Our target is an SH3 domain-containing protein from Eubacteriales, or possibly one domain of it. The site is an exposed strand and the loops around it, and we approach it with a 69-residue minibinder.

Here is the target: MIGIKNETAEAEEVWYRVRKTWADAATQKGAFHSLENAKRCADENEGYSVFDESGKVIYSNATFTPYLVRVSIEDLNIRKGPGTDYDKTGKYTGKGAFTIVEEAEGKGASLWGLLKSYQKNRDGWISMDYAEKV

And here is the starting binder: NENEAIILVARLLLPYGGILVAVIKRGGYVYFYFRLNGRIEEIPVRSRMSPREMYREFRREFLRRLRSQ

The predicted pose of the binder on its target:
Amino acid sequence: MIGIKNETAEAEEVWYRVRKTWADAATQKGAFHSLENAKRCADENEGYSVFDESGKVIYSNATFTPYLVRVSIEDLNIRKGPGTDYDKTGKYTGKGAFTIVEEAEGKGASLWGLLKSYQKNRDGWISMDYAEKV
Amino acid sequence: NENEAIILVARLLLPYGGILVAVIKRGGYVYFYFRLNGRIEEIPVRSRMSPREMYREFRREFLRRLRSQ
């Protein structure tokens, strides 16, 4: 422990990092203990997001470009959140092509994609491990 | 293949501000779902058509609907 250990509000040792993507550390514009300062940094840099130490997106000034994927299995679950720790909606995508409007990391897949479906009751998150870009 | 039709339809919609949101094969038809002017619209085409014919049929119906507005 270097420096002022008696001032440790332990939350202040948490770093918020501002990057274009988590994987591309070279894009990092700053690292902050203050979430508000990190958000301000992201607001000043179009296409940037604030990440916690695990790489989870906390705040985003990024414009996501939607893209189409093909699902070739009948029983791909649509979930209420990005991860197997989120409840299933009880609906499947079925086979077809679908537009992904957001991405997120989460348990149980390499990547999760958000559908804004043709029916509101089919909105939700799918494992991108069963989807291929068109 | 079917991806060719999907790409062509997606490109057709762009100048009009339309976004293709799903393509579903069901009941002998391929349904193209797209958002235009804040609404979800549906155009079915026969699934036994070639990709080029699917695109032409979609385009014909899409443009017909635009003239009706």

Every structure and effect I describe is computed from a prediction of the interface, with nothing measured.

At the start, the binder's first strand pairs with the target's, backbone to backbone, Val21 with target Thr99 and Val23 with target Ala97. On one side, the binder's first helix meets target Arg70 and Val134. On the other, its sheet covers target Phe98 and Tyr118. A script makes each variant from the best design so far, which I'll call the template.

We begin with N3D+L20Y+A22Y, which is expected to be a weaker binder. In the template, Asn3 hydrogen-bonds to target Arg70, Leu20 makes a backbone hydrogen bond with target Thr99, and Ala22 sits against target Phe98 and Tyr118. The variant cannot be placed reliably. Two tyrosines may crowd the paired strand, but we can't single out an edit.

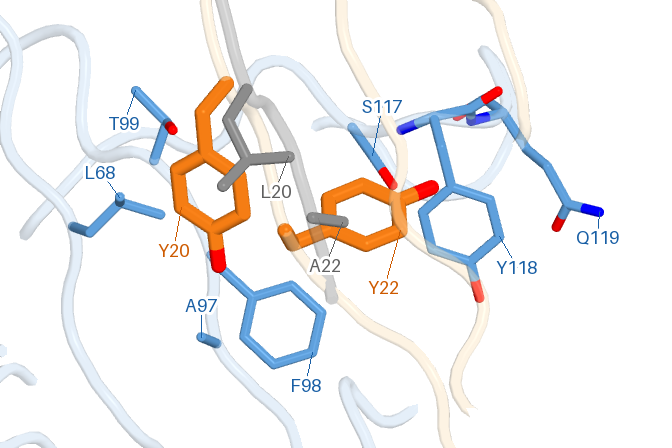
A22Y and L20Y are laid onto the template's pose near target Leu68, Phe98 and Tyr118, with old side chains gray, new ones orange and target residues blue. Each close-up shows one of several predicted models, with close polar atoms joined by dashes; the text counts only contacts that most of the models share.

E2D+L20E+I24L is expected to be a much weaker binder, and its position is uncertain too. It shortens binder Glu2, which had a salt bridge to target Arg70, puts a charge on the pairing strand, and reshapes a side chain that lay on target Phe98 and Tyr118. Any of these could contribute.

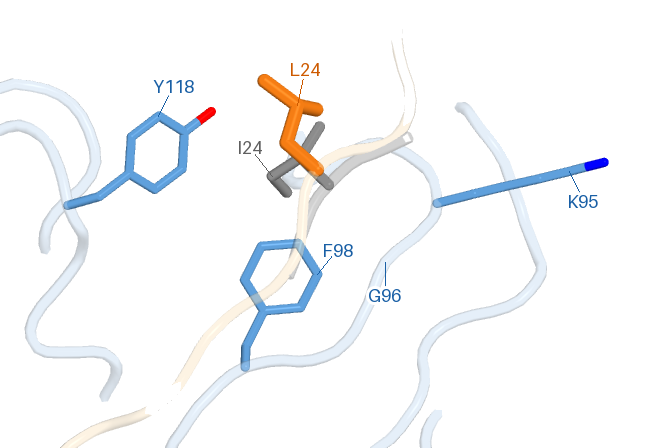
I24L is overlaid on the template's pose beside target Phe98 and Tyr118.

With E2A+I7L+A22G+R35K, we again expect a much weaker binder. No dependable complex emerges. The binder gives up the acid that paired with target Arg70 and the methyl group that touched target Phe98 and Tyr118, and glycine may also loosen the strand. The other two edits are chemically milder, though their effects can't be separated.

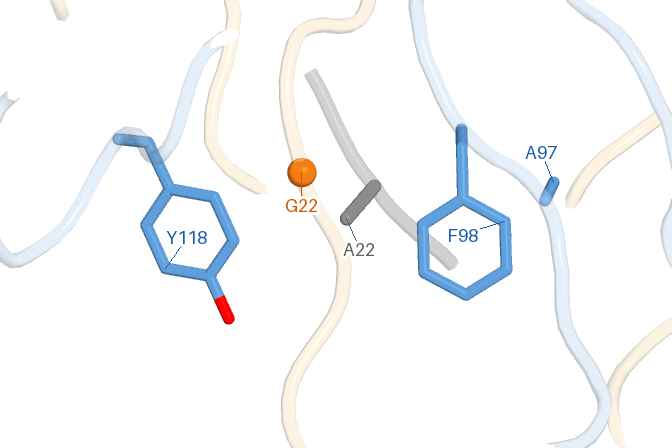
A22G is shown with target Ala97, Phe98 and Tyr118.

Now a single edit, Y33W: the prediction is a much weaker binder. Tyr33, on the binder's second strand, rested against target Tyr118, and with tryptophan there is no trustworthy arrangement. Perhaps the larger ring doesn't fit.

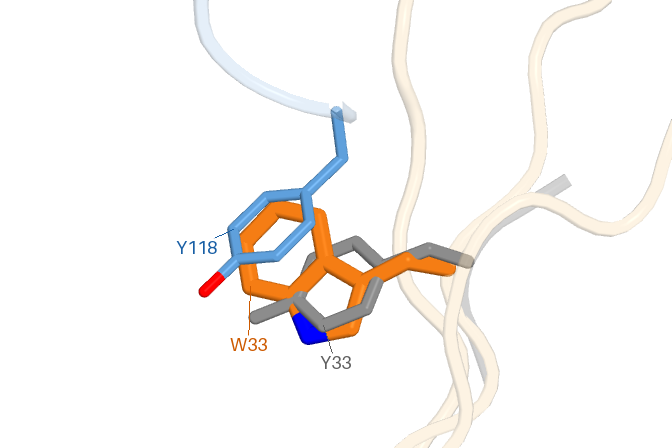
Y33W appears beside target Tyr118.

Further along that strand, R35E is expected to make a stronger binder. The arginine only grazed target Lys116, one positive charge beside another. Glutamate lies against the lysine and forms a salt bridge, so repulsion has plausibly become attraction. Binder Ile19 and Val21 also gain contact with that lysine, and binder Glu2 settles against target Arg70. This variant becomes the template.

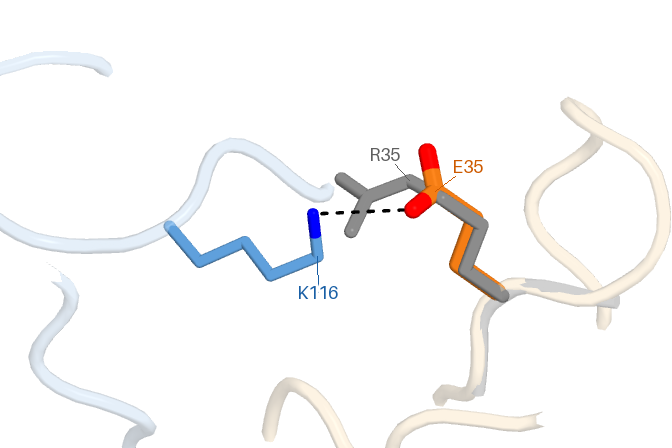
R35E is drawn with target Lys116.

E2W+Y33L gives what we expect to be a weaker binder. Binder Glu2's salt bridge to target Arg70 is replaced by a glancing touch from tryptophan. Binder Leu33 still meets target Tyr118, but binder Ile24 leaves that ring, and binder Asn3 leaves target Val134.

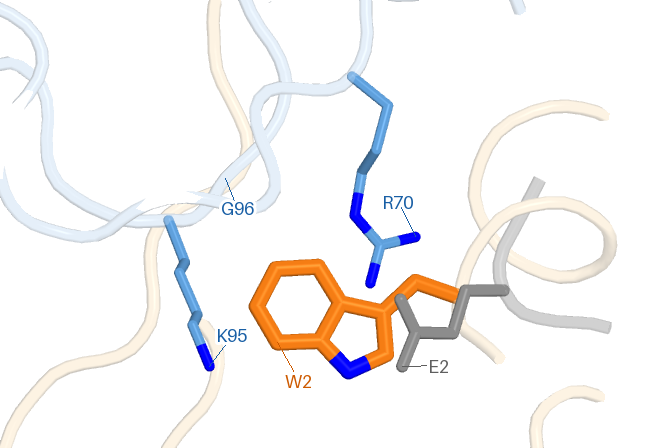
E2W is shown near target Arg70, Lys95 and Gly96.

What about E2W alone? It too is expected to be a weaker binder. Here the tryptophan does lie against target Arg70, and binder Leu20 gains contact with target Leu68, while binder Ile19 loses target Lys116. I infer that a ring against the arginine is a poor substitute for an opposite charge.

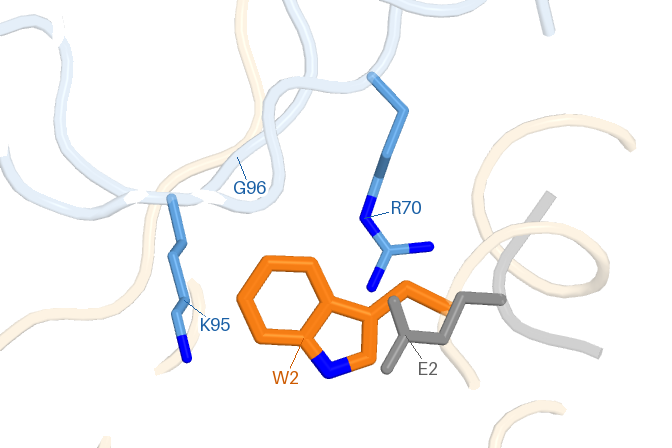
The lone E2W edit appears with target Arg70, Lys95 and Gly96.

V21A+A22L+V23I is predicted to be a far weaker binder. These positions form the middle of the pairing with target Ala97 and Thr99, and the variant finds no reliable placement. Leucine may be too big where alanine met target Phe98 and Tyr118, but the three edits are confounded.

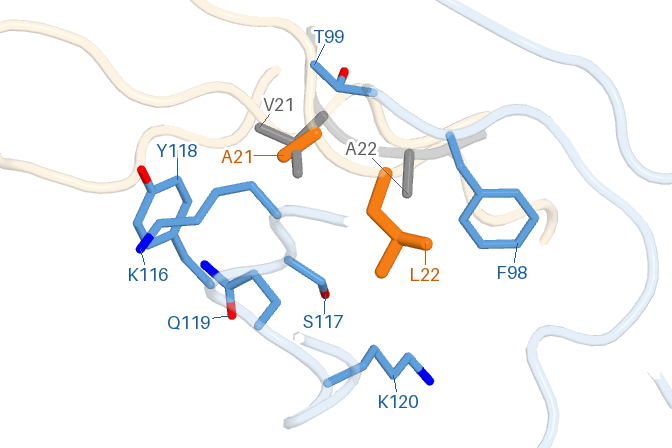
V21A and A22L are shown among target Phe98, Thr99, Lys116 and Tyr118.

From N3D+I40D, we expect a much stronger binder. Binder Asp3 turns a hydrogen bond with target Arg70 into a salt bridge and still touches target Val134, although binder Glu2 no longer packs against the arginine. On the binder's third strand, Asp40 keeps isoleucine's contact with target Tyr118, reaches target Gln119 and hydrogen-bonds to its backbone. Both acids find suitable partners, so either or both may be responsible. We carry both forward.

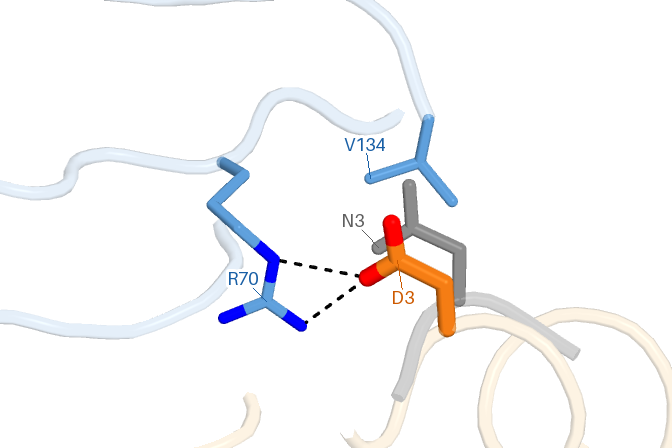
N3D is drawn beside target Arg70 and Val134.

L13V+I19L+V21A is expected to be a stronger binder, and it becomes the template. Helix position 13 has no lasting target contact before or after. Binder Leu19 touches target Pro66 and Lys116, as isoleucine did. Binder Ala21 keeps the pairing with target Thr99 and the contact with target Lys116, but lacks valine's contact with target Tyr118. These contacts don't explain the gain.

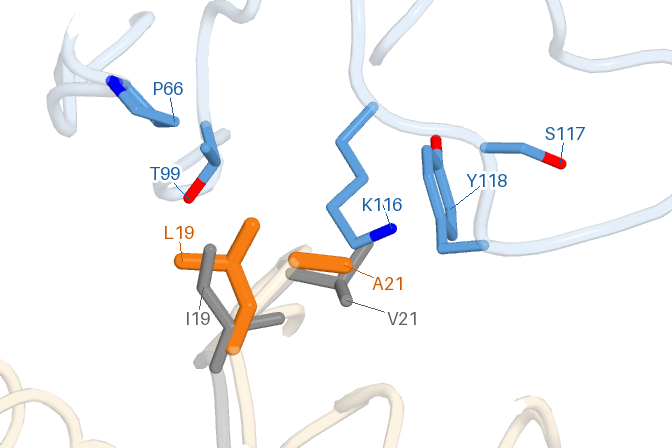
V21A and I19L appear with target Pro66, Thr99, Lys116 and Tyr118.

For I24Y+L63F, the expectation is a much weaker binder. Binder Ile24 sat on target Phe98 and Tyr118, whereas tyrosine merely brushes target Lys95 and Gln119. That lost hydrophobic packing is a likely cause. Position 63, in the binder's second helix, makes no steady contact either way, though it could affect the fold.

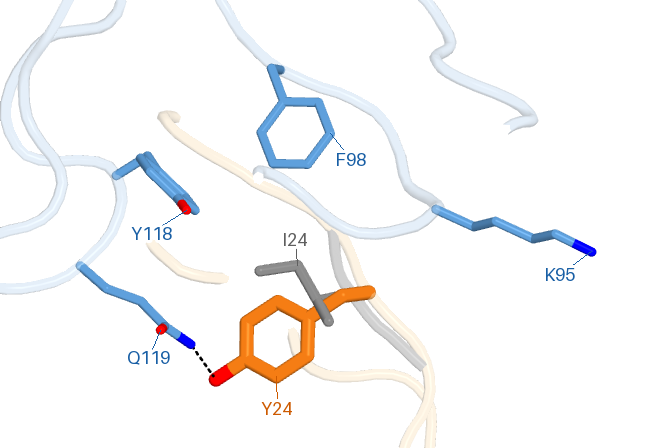
I24Y is shown with target Lys95, Phe98, Tyr118 and Gln119.

Next, I7L+Y33E+E42R+S47A is predicted to be a stronger binder. Binder Glu33 stays against target Tyr118 and adds a salt bridge to target Arg122, which tyrosine could not offer. Binder Leu7 keeps the contact with target Val134, binder Arg42 just grazes target Tyr118, and loop position 47 still has no steady partner. Packing around target Tyr118 shifts from binder Ala22 and Ile24 toward Ala21 and Asp40, and the latter's hydrogen bond to target Gln119 firms up. The salt bridge is a tempting explanation, but the four edits arrive together, and all enter the template.

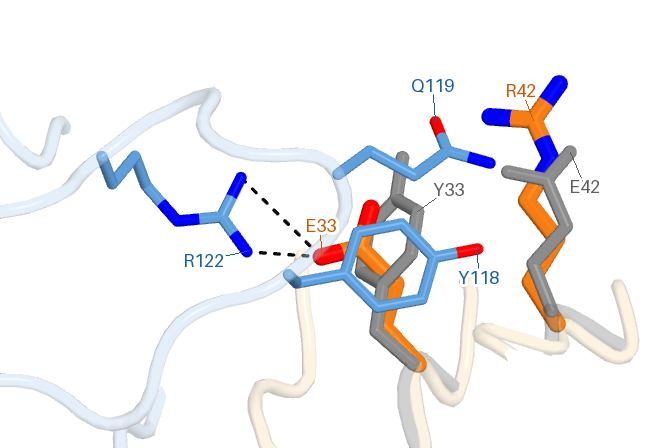
Y33E and E42R are drawn near target Tyr118, Gln119 and Arg122.

R42I is expected to be about as strong a binder as the template, so we keep arginine. Either side chain only skims target Tyr118 from the third strand, which suggests that the charge here matters little.

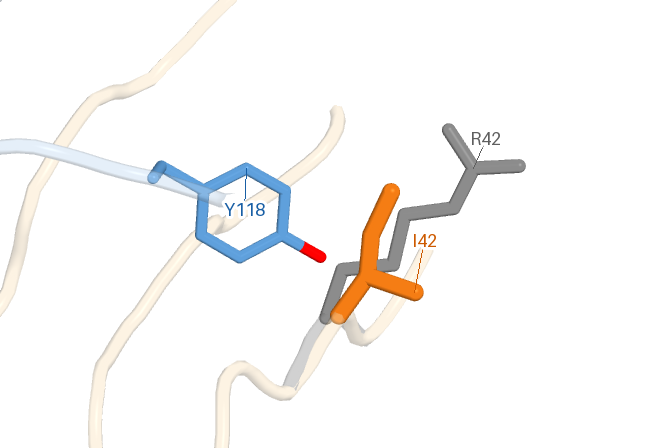
R42I appears beside target Tyr118, with the template laid onto the variant's pose.

With E33Q, we expect a much weaker binder. Glutamine is close to glutamate in size but neutral, and it holds neither target Arg122 nor Tyr118. Binder Asp40 also loses its hold on target Tyr118 and Gln119. This isolates position 33, and suggests that its charge helps anchor the sheet against the target's loop.

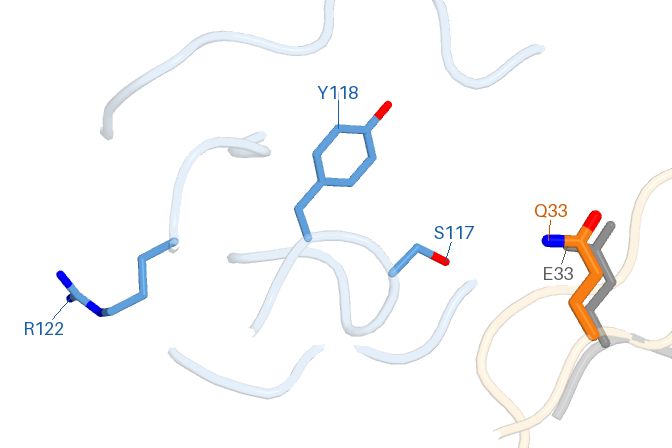
E33Q is shown with target Ser117, Tyr118 and Arg122.

L7F+E33R+F34M is likewise predicted to be a far weaker binder. The binder shifts, and none of the new side chains keeps a steady contact. Binder Glu2 gains a salt bridge to target Arg70, but binder positions 3 and 7 leave target Val134, and 21, 33 and 40 leave target Tyr118. Repulsion between the new arginine and target Arg122 may be part of the reason.

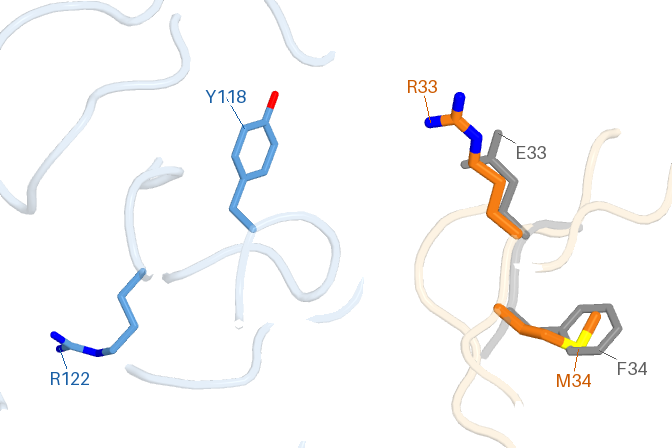
E33R and F34M are drawn with target Tyr118 and Arg122.

Take L7F+L20V+A21S+D40T: a much weaker binder is expected. In the template, these positions touch target Val134, Leu68, Lys116 and Gln119, respectively, among other partners. The variant's placement is too uncertain to show which contacts fail, though altered hydrophobic packing and the missing acid are both candidates.

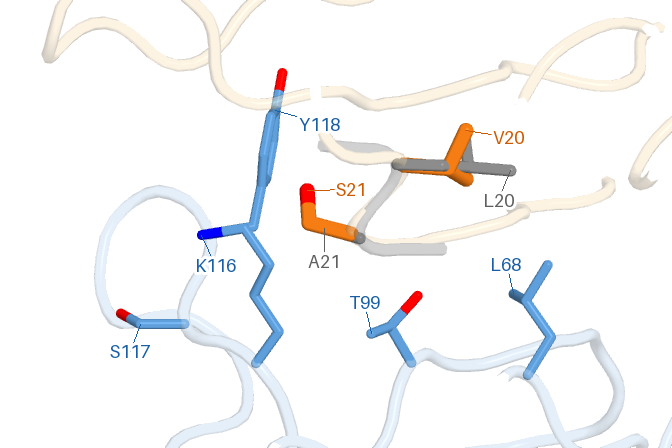
A21S and L20V are laid onto the template's pose near target Leu68, Thr99, Lys116 and Tyr118.

L7D+D40I is also expected to be a much weaker binder, with no credible bound arrangement. A charge replaces the leucine on hydrophobic target Val134, and isoleucine's side chain cannot make aspartate's hydrogen bond to the backbone of target Gln119. Either mismatch could account for the loss.

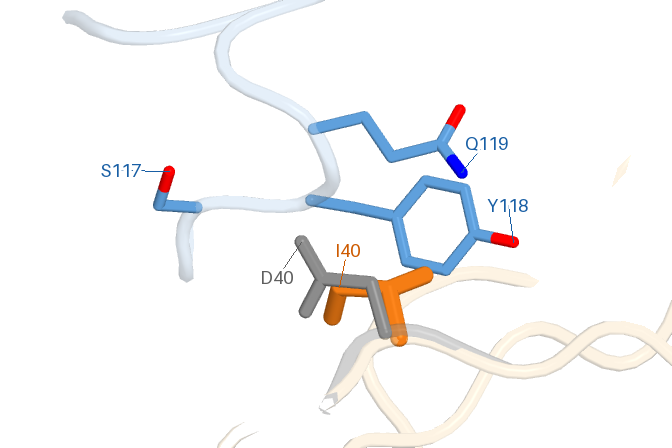
D40I is overlaid on the template's pose beside target Ser117, Tyr118 and Gln119.

The best design therefore carries N3D+I7L+L13V+I19L+V21A+Y33E+R35E+I40D+E42R+S47A. Its interface is predicted with confidence, and it is expected to be a much stronger binder than the starting design.

Here is its sequence: NEDEAILLVARLVLPYGGLLAAVIKRGGYVYFEFELNGRDERIPVRARMSPREMYREFRREFLRRLRSQ

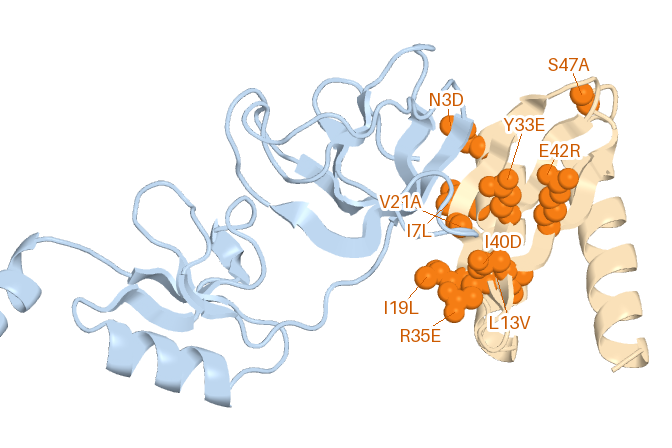
The whole final complex shows the target in pale blue, the binder in pale orange, and side chains that differ from the start as orange spheres.

So what does this target want? The predictions favor a strand that pairs with target Thr99 and Ala97 through binder positions 21 and 23. Its side chains are nonpolar: leucines at 19 and 20 for target Pro66 and Leu68, alanines at 21 and 22, valine at 23, and isoleucine at 24 against target Phe98. From the helix, binder Ile6 and Leu7 add aliphatic contacts with target Leu68 and Val134.

Around that core, the predictions favor acids: binder Glu2 and Asp3 near target Arg70, Glu33 for target Arg122, Glu35 for target Lys116, and Asp40 for the backbone of target Gln119. Single edits support the acids at 2, 33 and 35, while the case for the others rests on combinations.

They disfavor tryptophan at binder position 2 or 33, removing the charge at 33, and setting a positive side chain against the target's basic loop. More tentatively, since those edits came in groups, they argue against bulky residues or glycine at 22, tyrosine at 24, and a ring or a charge at 7.